Mutating a nanobody against a polyketide cyclase/dehydrase

The target, a polyketide cyclase/dehydrase sequence from Erythrobacter dokdonensis: MPSIWHLWTDPDTWGAWDGGPIQARAATPLGPGVEGVVVPQAGPEACFTIINWQPQRSYRFATRLPLARLIVDRAVVGECPVTIRHTVWFEGLLAPLWSAILGPGFRRALPSTLTRLVALAEMGGPQ

The starting nanobody: QVQLQESGGGLVQAGGSLRLSCAASGRTDGIYAMGWFRQAPGKEREFVAAVVWSSGSTYNADSVKGRFTISRDNAKNTVSLQMNSLKPEDTAVYYCAAIVFSDRDRPGDDYWGQGTQVTVSS

Structure prediction before any mutation:
């Protein structure tokens, strides 16, 4: 339980479970309204904001895109056993464009991302 | 740093055709995509079509698929929208937009034209 929340809220761990090498610059631990920058392996930096913060239960990671934003919702949806859900979608004027370009990659990557996250949490995860 | 000039708007009867053009000038070397949006009176602006500069891939809103074709000319930094089978509901101000990514660790920027009126009479 605390291991999942720790992994979700410490950007320094994201490279280990969130689809390959990612670097992030933000206040740690994350909290409501925290802003930061993610640095993908290739391509430009992207600004993000933490919204809809519910401690130990959920938050949204909102990444800016031109004329749009990418939303990742990370939530605990059950507690015995702990059950988690990641949801990804696009909002804004260019959401149709970004969904067409980026959406297939997210649909393919989400299952393995969740598998890696759970594996790290069950092994006691890096602290 | 990018300036967009639109042309080609006007009045046309339903079922007719019209071609919009948009030329980009200034610092155009970072253009990622160019496209068209429209805003009808009393409605929110909506996406119409876009082309990604590097790949040439095009994307159209569902409401215009099969009727509108976006194309580009890299040598002229120009995007065009061929609008066929026009309907009265296509009446709107059409805006050209460009998305530019800087080489310096900065988020992308969007640039807009002033808009050109398209009116489709029944």
């Amino acid at each position: 339980m605390p291991s999942i929340w720790h992994l979700w809220t410490d950007p320094d761990t994201w490279g280990a479970w969130d689809g390959g090498p990612i670097q992030a610059r933000a206040a740690t631990p994350l909290g409501p309204g925290v802003e930061g920058v993610v640095v993908p392996q290739a391509g430009p930096e992207a600004c993000f904001t933490i919204i809809n913060w519910q401690p130990q239960r959920s938050y949204r990671f909102a990444t800016r895109l031109p004329l749009a934003r990418l939303i990742v919702d990370r939530a605990v949806v059950g507690e015995c056993p702990v059950t988690i859900r990641h949801t990804v979608w696009f909002e804004g004027l260019l959401a149709p464009l970004w969904s067409a370009i980026l959406g297939p990659g997210f649909r393919r990557a989400l299952p393995s991302t969740l598998t890696r996250l759970v594996a790290l949490a069950e092994m006691g995860g890096p602290q | 740093q990018v300036q967009l000039q639109e042309s080609g708007g006007g009045l046309v009867q339903a079922g007719g055709s019209l071609r919009l053009s948009c030329a980009a000038s200034g610092r155009t070397d970072g253009i990622y995509a160019m496209g068209w949006f429209r805003q009808a009176p009393g409605k929110e602006r909506e996406f119409v079509a876009a082309v990604v500069w590097s790949s040439g891939s095009t994307y159209n809103a569902d409401s215009v698929k099969g009727r509108f074709t976006i194309s580009r000319d890299n040598a002229k930094n120009t995007v065009s929208l061929q609008m066929n089978s026009l309907k009265p509901e296509d009446t709107a101000v059409y805006y050209c937009a460009a998305i530019v990514f800087s080489d310096r660790d900065r988020p992308g920027d969007d640039y807009w034209g002033q808009g050109t009126q398209v009116t489709v009479s029944s």

The site was largely hydrophobic. Leu93 and Leu94 lay in a target loop beside helical Pro96, Leu97, Trp98, Ala100 and Ile101, with Leu65 on a strand and Pro44, Glu45, Pro66 and Leu67 in loops. The nanobody, numbered sequentially rather than by an antibody scheme, covered the target's Leu67, Leu93, Leu94 and Pro96 with framework residues Phe37, Arg45, Phe47 and Trp112. CDR1 and CDR2 met the helix, while CDR3 reached across the loops, placing its Asp105 near the like charge of target Glu45.

All structures and binding outcomes here were computed, not measured.

The first trial made R104K/P107W in CDR3. Arg104 had no stable contact, and Pro107 only grazed the target's Glu45 and Cys47. My guess from the predictions is that the pair strengthens binding, and it became the running best. Lys104 remained free, but Trp107 lay against target Arg64, the binder's Arg106 met Glu45, and Asp105 no longer crowded that acid. The added aromatic surface and better charge arrangement may both have helped.

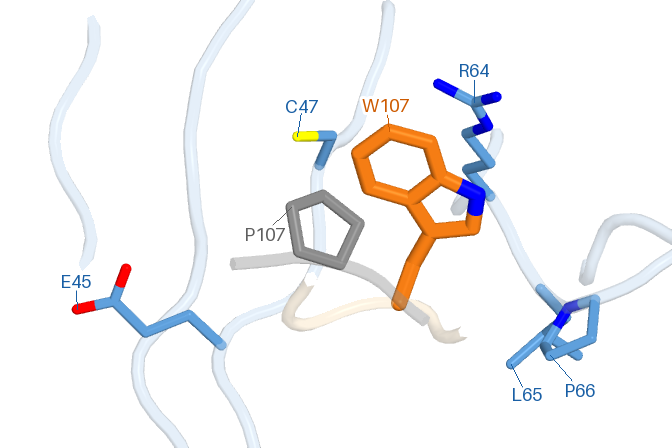
P107W near target Glu45, Cys47, Arg64, Leu65 and Pro66, with the old side chain gray, the new one orange and target residues blue. The close-ups each come from a single predicted structure, whose polar contacts are dashed; some don't hold up in repeat predictions, and the text doesn't count them.

Next came Y59T/I99M. Tyr59 in CDR2 covered the target's Leu97, Ala100 and Ile101, while Ile99 in CDR3 touched its Pro66 and Leu94. The variant is expected to bind about as well as the running best, which stayed in place. Thr59 traded Ile101 for Pro96, and Met99 kept the isoleucine's partners. Elsewhere, Trp107 gained target Pro44 and Pro66 and Asp105 formed a backbone hydrogen bond with Glu45, but the binder's Arg45, Phe101 and Arg106 lost contacts. The changes perhaps cancelled out.

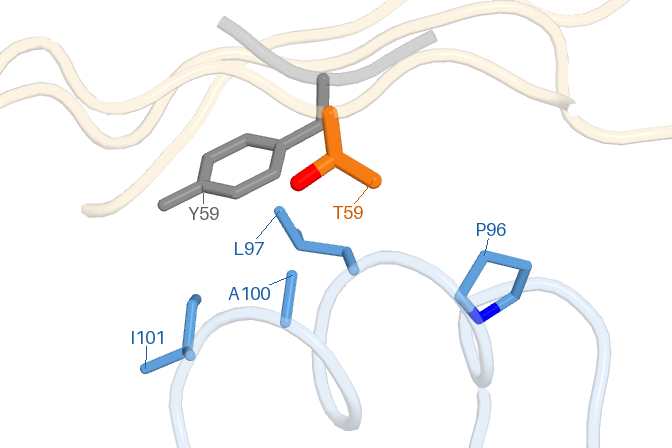
Y59T beside target Pro96, Leu97, Ala100 and Ile101.

Trial 3, Y59N/D110F, replaced the same tyrosine along with CDR3's Asp110, which rested against target Leu67. Carrying these mutations, the nanobody is predicted to be a much weaker binder than the running best. It could not be placed reliably on the target. Asparagine may have been too polar for the helix, or phenylalanine too bulky beside Leu67.

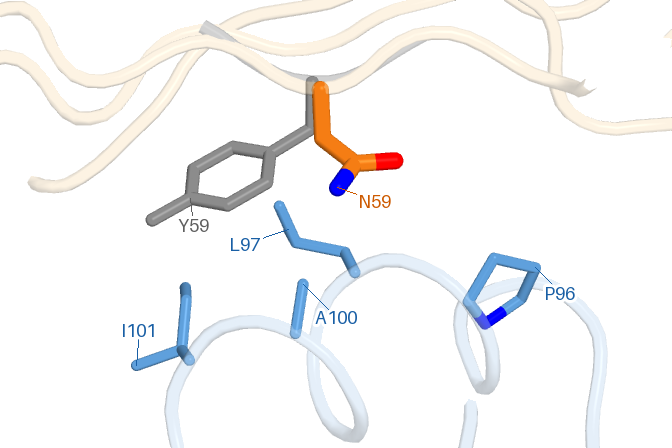
Y59N, superimposed on the earlier design's pose, with target Pro96, Leu97, Ala100 and Ile101.

In trial 4, R106N/D110M removed the arginine beside target Glu45 and the aspartate beside Leu67. My reading of the prediction is that this weakens binding greatly. Again no trustworthy pose emerged. Both hydrophobic replacements for Asp110 had now fared badly, hinting that it helps shape CDR3, though neither was tested alone.

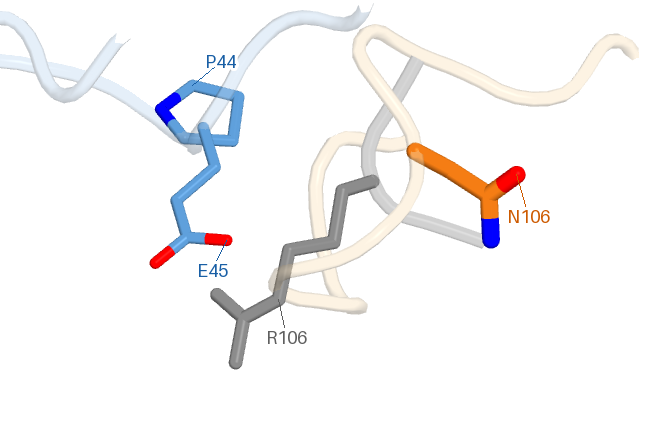
R106N near target Pro44 and Glu45.

Trial 5 made V52I/I99V. Val52 in CDR2 touched target Ile101, and Ile99 touched Pro66 and Leu94. The variant is expected to bind more tightly than the running best, and it took over. Ile52 reached Leu97 as well as Ile101, while Val99 kept only Pro66. Trp107 left target Arg64 for Pro44 and Pro66, Phe101 lost Pro66, and Asp105 made a backbone hydrogen bond with Glu45. Isoleucine may have filled space against the helix while valine let CDR3 settle, although a similar loop shift in trial 2 had brought no predicted gain.

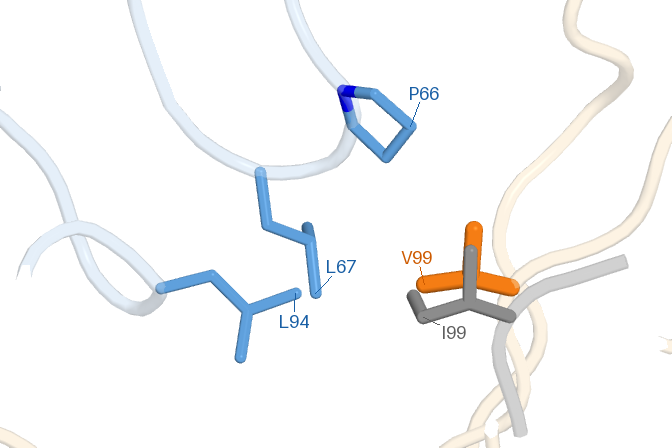
I99V beside target Pro66, Leu67 and Leu94.

Trial 6 introduced V99S/W107Y. Val99 sat against target Pro66, and Trp107 spanned Pro44, Pro66 and Trp98. With this pair, the nanobody is predicted to be a far weaker binder than the running best. Its position on the target became uncertain. Both mutations reduced nonpolar surface around Pro66, which probably cost the loop its support.

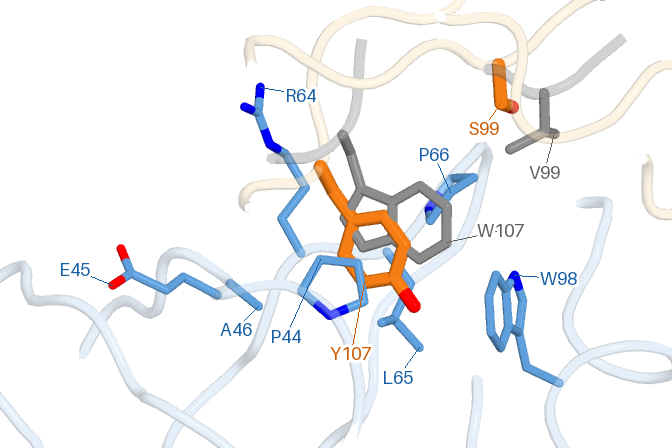
V99S/W107Y among target Pro44, Glu45, Ala46, Arg64, Leu65, Pro66 and Trp98.

Trial 7 was S102R/D105N, both in CDR3. Ser102 had no lasting contact, and Asp105 was hydrogen-bonded to target Glu45, backbone to backbone. Going by the prediction, my guess is that the pair strengthens binding, and it became the running best. Arg102 found no steady partner and Asn105 kept the same bond, so the contacts did not explain the gain. A more positive loop may simply suit the neighborhood of Glu45.

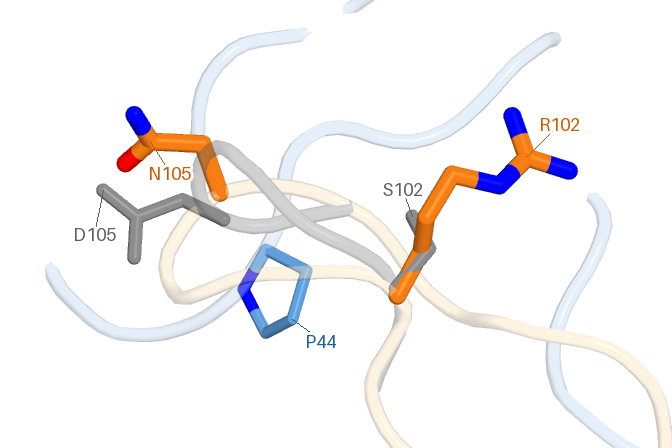
S102R/D105N with target Pro44.

Trial 8, V99F/W107L, returned to the valine on target Pro66 and the tryptophan across Pro44, Pro66 and Trp98. This variant is expected to bind much less tightly than the running best. No dependable binding mode appeared. Both new residues were hydrophobic, so shape probably mattered: phenylalanine could crowd the valine's space, and leucine lacks tryptophan's broad, flat face.

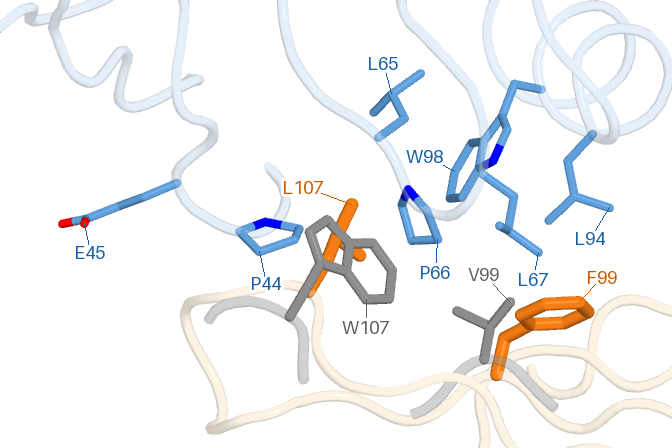
V99F/W107L among target Pro44, Glu45, Leu65, Pro66, Leu67, Leu94 and Trp98.

Trial 9 made Y32M/F101W. Tyr32 in CDR1 lay against target Trp98, and Phe101 in CDR3 against Pro44. Carrying both, the nanobody is modelled as a far weaker binder than the running best. With no reliable pose to inspect, I could only suspect the lost aromatic pairing with Trp98, the larger ring beside Pro44, or both.

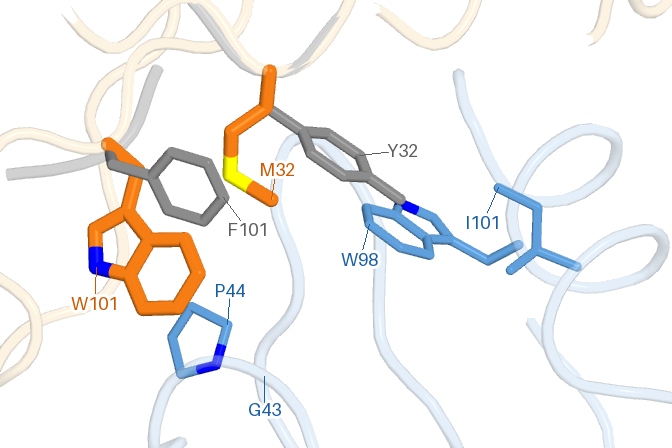
Y32M/F101W, overlaid on the earlier design's pose, with target Gly43, Pro44, Trp98 and Ile101.

In trial 10, Y32F/R106D changed the tyrosine at target Trp98 and the arginine at Glu45. I take the prediction to mean that the pair weakens binding sharply. Phe32 retained Trp98 and added Ile101, whereas Asp106 lost Glu45 and only brushed Pro44. An acid introduced near the target's glutamate seemed the likelier cause, though the missing tyrosine hydroxyl could also have mattered.

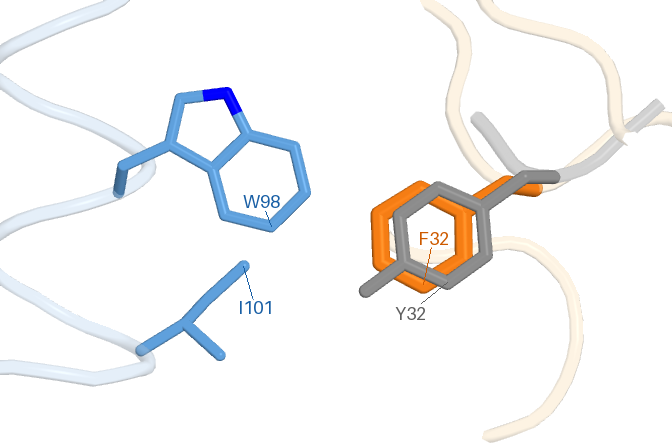
Y32F beside target Trp98 and Ile101.

Trial 11 tested V99N/D110N. Val99 touched target Pro66, and Asp110 by now touched both Pro66 and Leu67. The variant is expected to bind less tightly than the running best. Asn99 made only glancing contact with Pro66, Leu67 and Leu94, and Asn110 kept just Leu67, although framework Phe47 gained target Leu97. Both positions thus loosened their hold on Pro66, and a polar amide was probably a poor substitute for valine there.

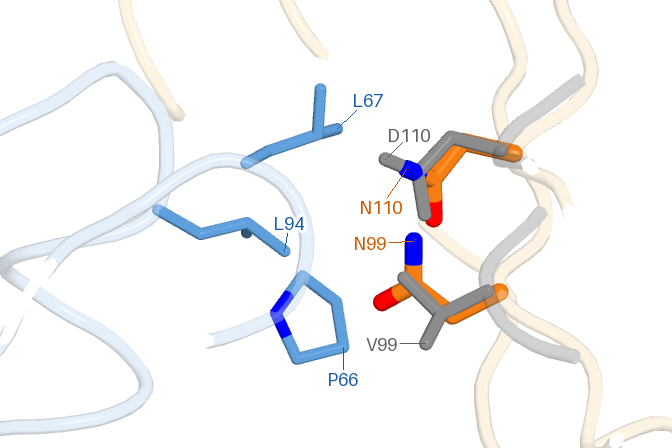
V99N/D110N near target Pro66, Leu67 and Leu94.

Trial 12 made I52F/W107A. Ile52 contacted target Ile101, while Trp107 still bridged Pro44, Pro66 and Trp98. With these mutations, the nanobody is predicted to be a much weaker binder than the running best. It found no convincing placement. Alanine would leave the tryptophan's space nearly empty, and phenylalanine might also have crowded the helix.

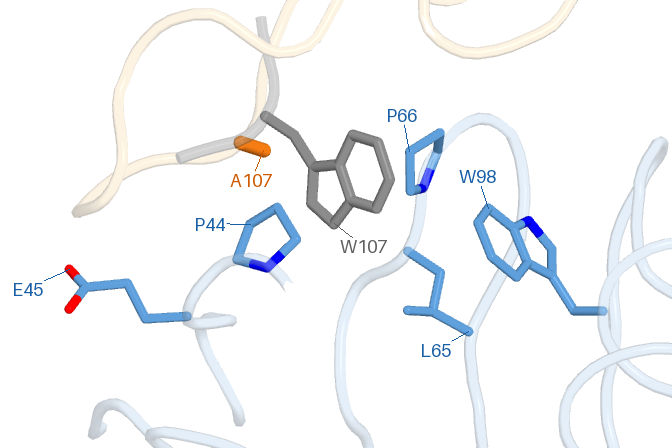
W107A, superimposed on the earlier design's pose, with target Pro44, Glu45, Leu65, Pro66 and Trp98.

Trial 13, N105D/R106G, altered two neighbors of target Glu45, the asparagine bonded to its backbone and the arginine lying against it. My guess from the modelling is that this weakens binding severely. Asp105 held no stable contact, and Gly106 merely skimmed Pro44 and Glu45. In the framework, Phe47 gained target Leu97 and Arg45 lost Leu93. Aspartate had made the backbone bond in earlier designs, so its charge probably acted together with the missing arginine and glycine's flexibility.

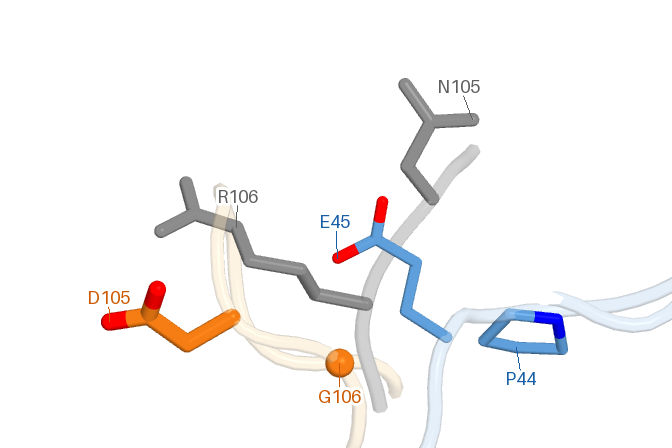
N105D/R106G near target Pro44 and Glu45.

In trial 14, F101W/R106Y replaced the phenylalanine on target Pro44 and the arginine on Glu45. The variant is expected to bind less tightly than the running best. Trp101 and Tyr106 kept those same partners, so the contacts offered no clear explanation. The extra ring bulk or the lost positive charge may have contributed.

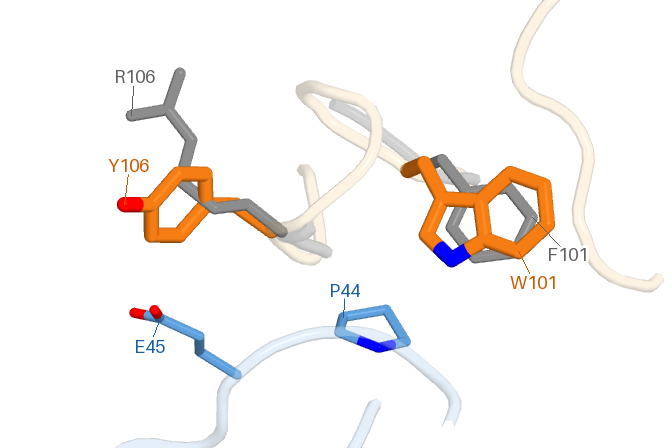
F101W/R106Y beside target Pro44 and Glu45.

Trial 15 made Y32W/R106S, again changing the tyrosine at target Trp98 and the arginine at Glu45. Carrying this pair, the nanobody is predicted to bind much like the running best, which was retained. Trp32 spread across the target's Leu97, Trp98 and Ile101, while Ser106 only grazed Pro44. Broader helix contact may have offset the loss at Glu45; either way, Arg106 was not indispensable.

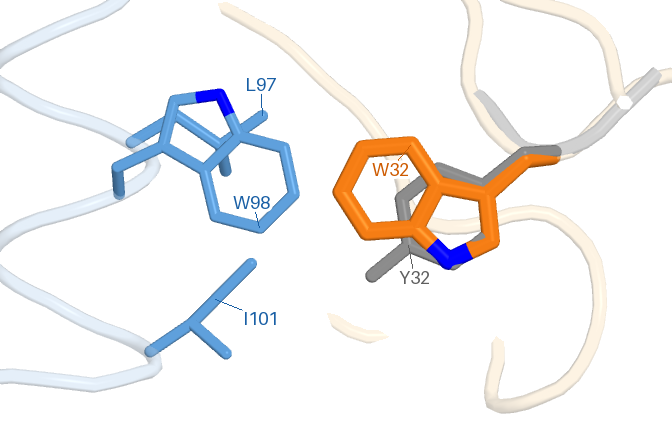
Y32W against target Leu97, Trp98 and Ile101.

The best design overall came from trial 7 and carried V52I/I99V/S102R/R104K/D105N/P107W. It was predicted to bind far better than the starting nanobody, with moderate confidence in the modelled interface.

Its sequence: QVQLQESGGGLVQAGGSLRLSCAASGRTDGIYAMGWFRQAPGKEREFVAAVIWSSGSTYNADSVKGRFTISRDNAKNTVSLQMNSLKPEDTAVYYCAAVVFRDKNRWGDDYWGQGTQVTVSS

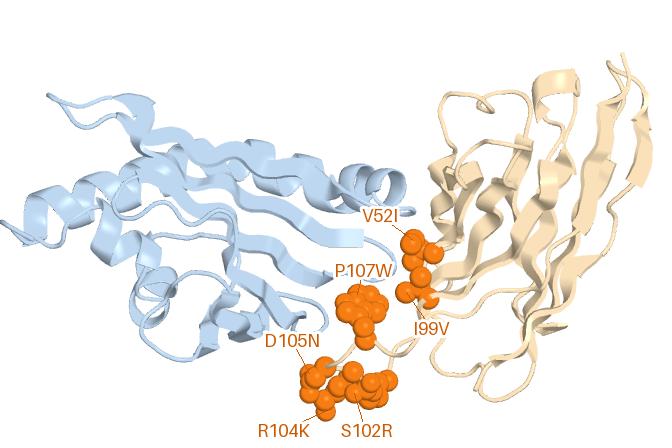
The final complex, with the target pale blue, the binder pale orange and side chains that differ from the start as orange spheres.

For this target, the predictions favor broad nonpolar coverage. The binder's Phe37, Arg45, Phe47 and Trp112, none of them varied, covered the target's Leu67, Leu93, Leu94 and Pro96. Against the helix, the favored choices are an aromatic at binder position 32, an aliphatic such as isoleucine at 52, and tyrosine at 59, where threonine was also tolerated. In CDR3 they are valine or another aliphatic at 99 against target Pro66, phenylalanine at 101 against Pro44, tryptophan at 107 across both prolines and Trp98, and aspartate at 110 beside Leu67. Near target Glu45, they favor a neutral-to-positive loop, with Asn105 making the backbone bond and preferably arginine at 106.

The predictions argue against added acids near Glu45, polar or aromatic residues at binder position 99, smaller replacements for Trp107, and large hydrophobic residues at 110. Because every trial changed two positions, these preferences remain inferences from paired mutations.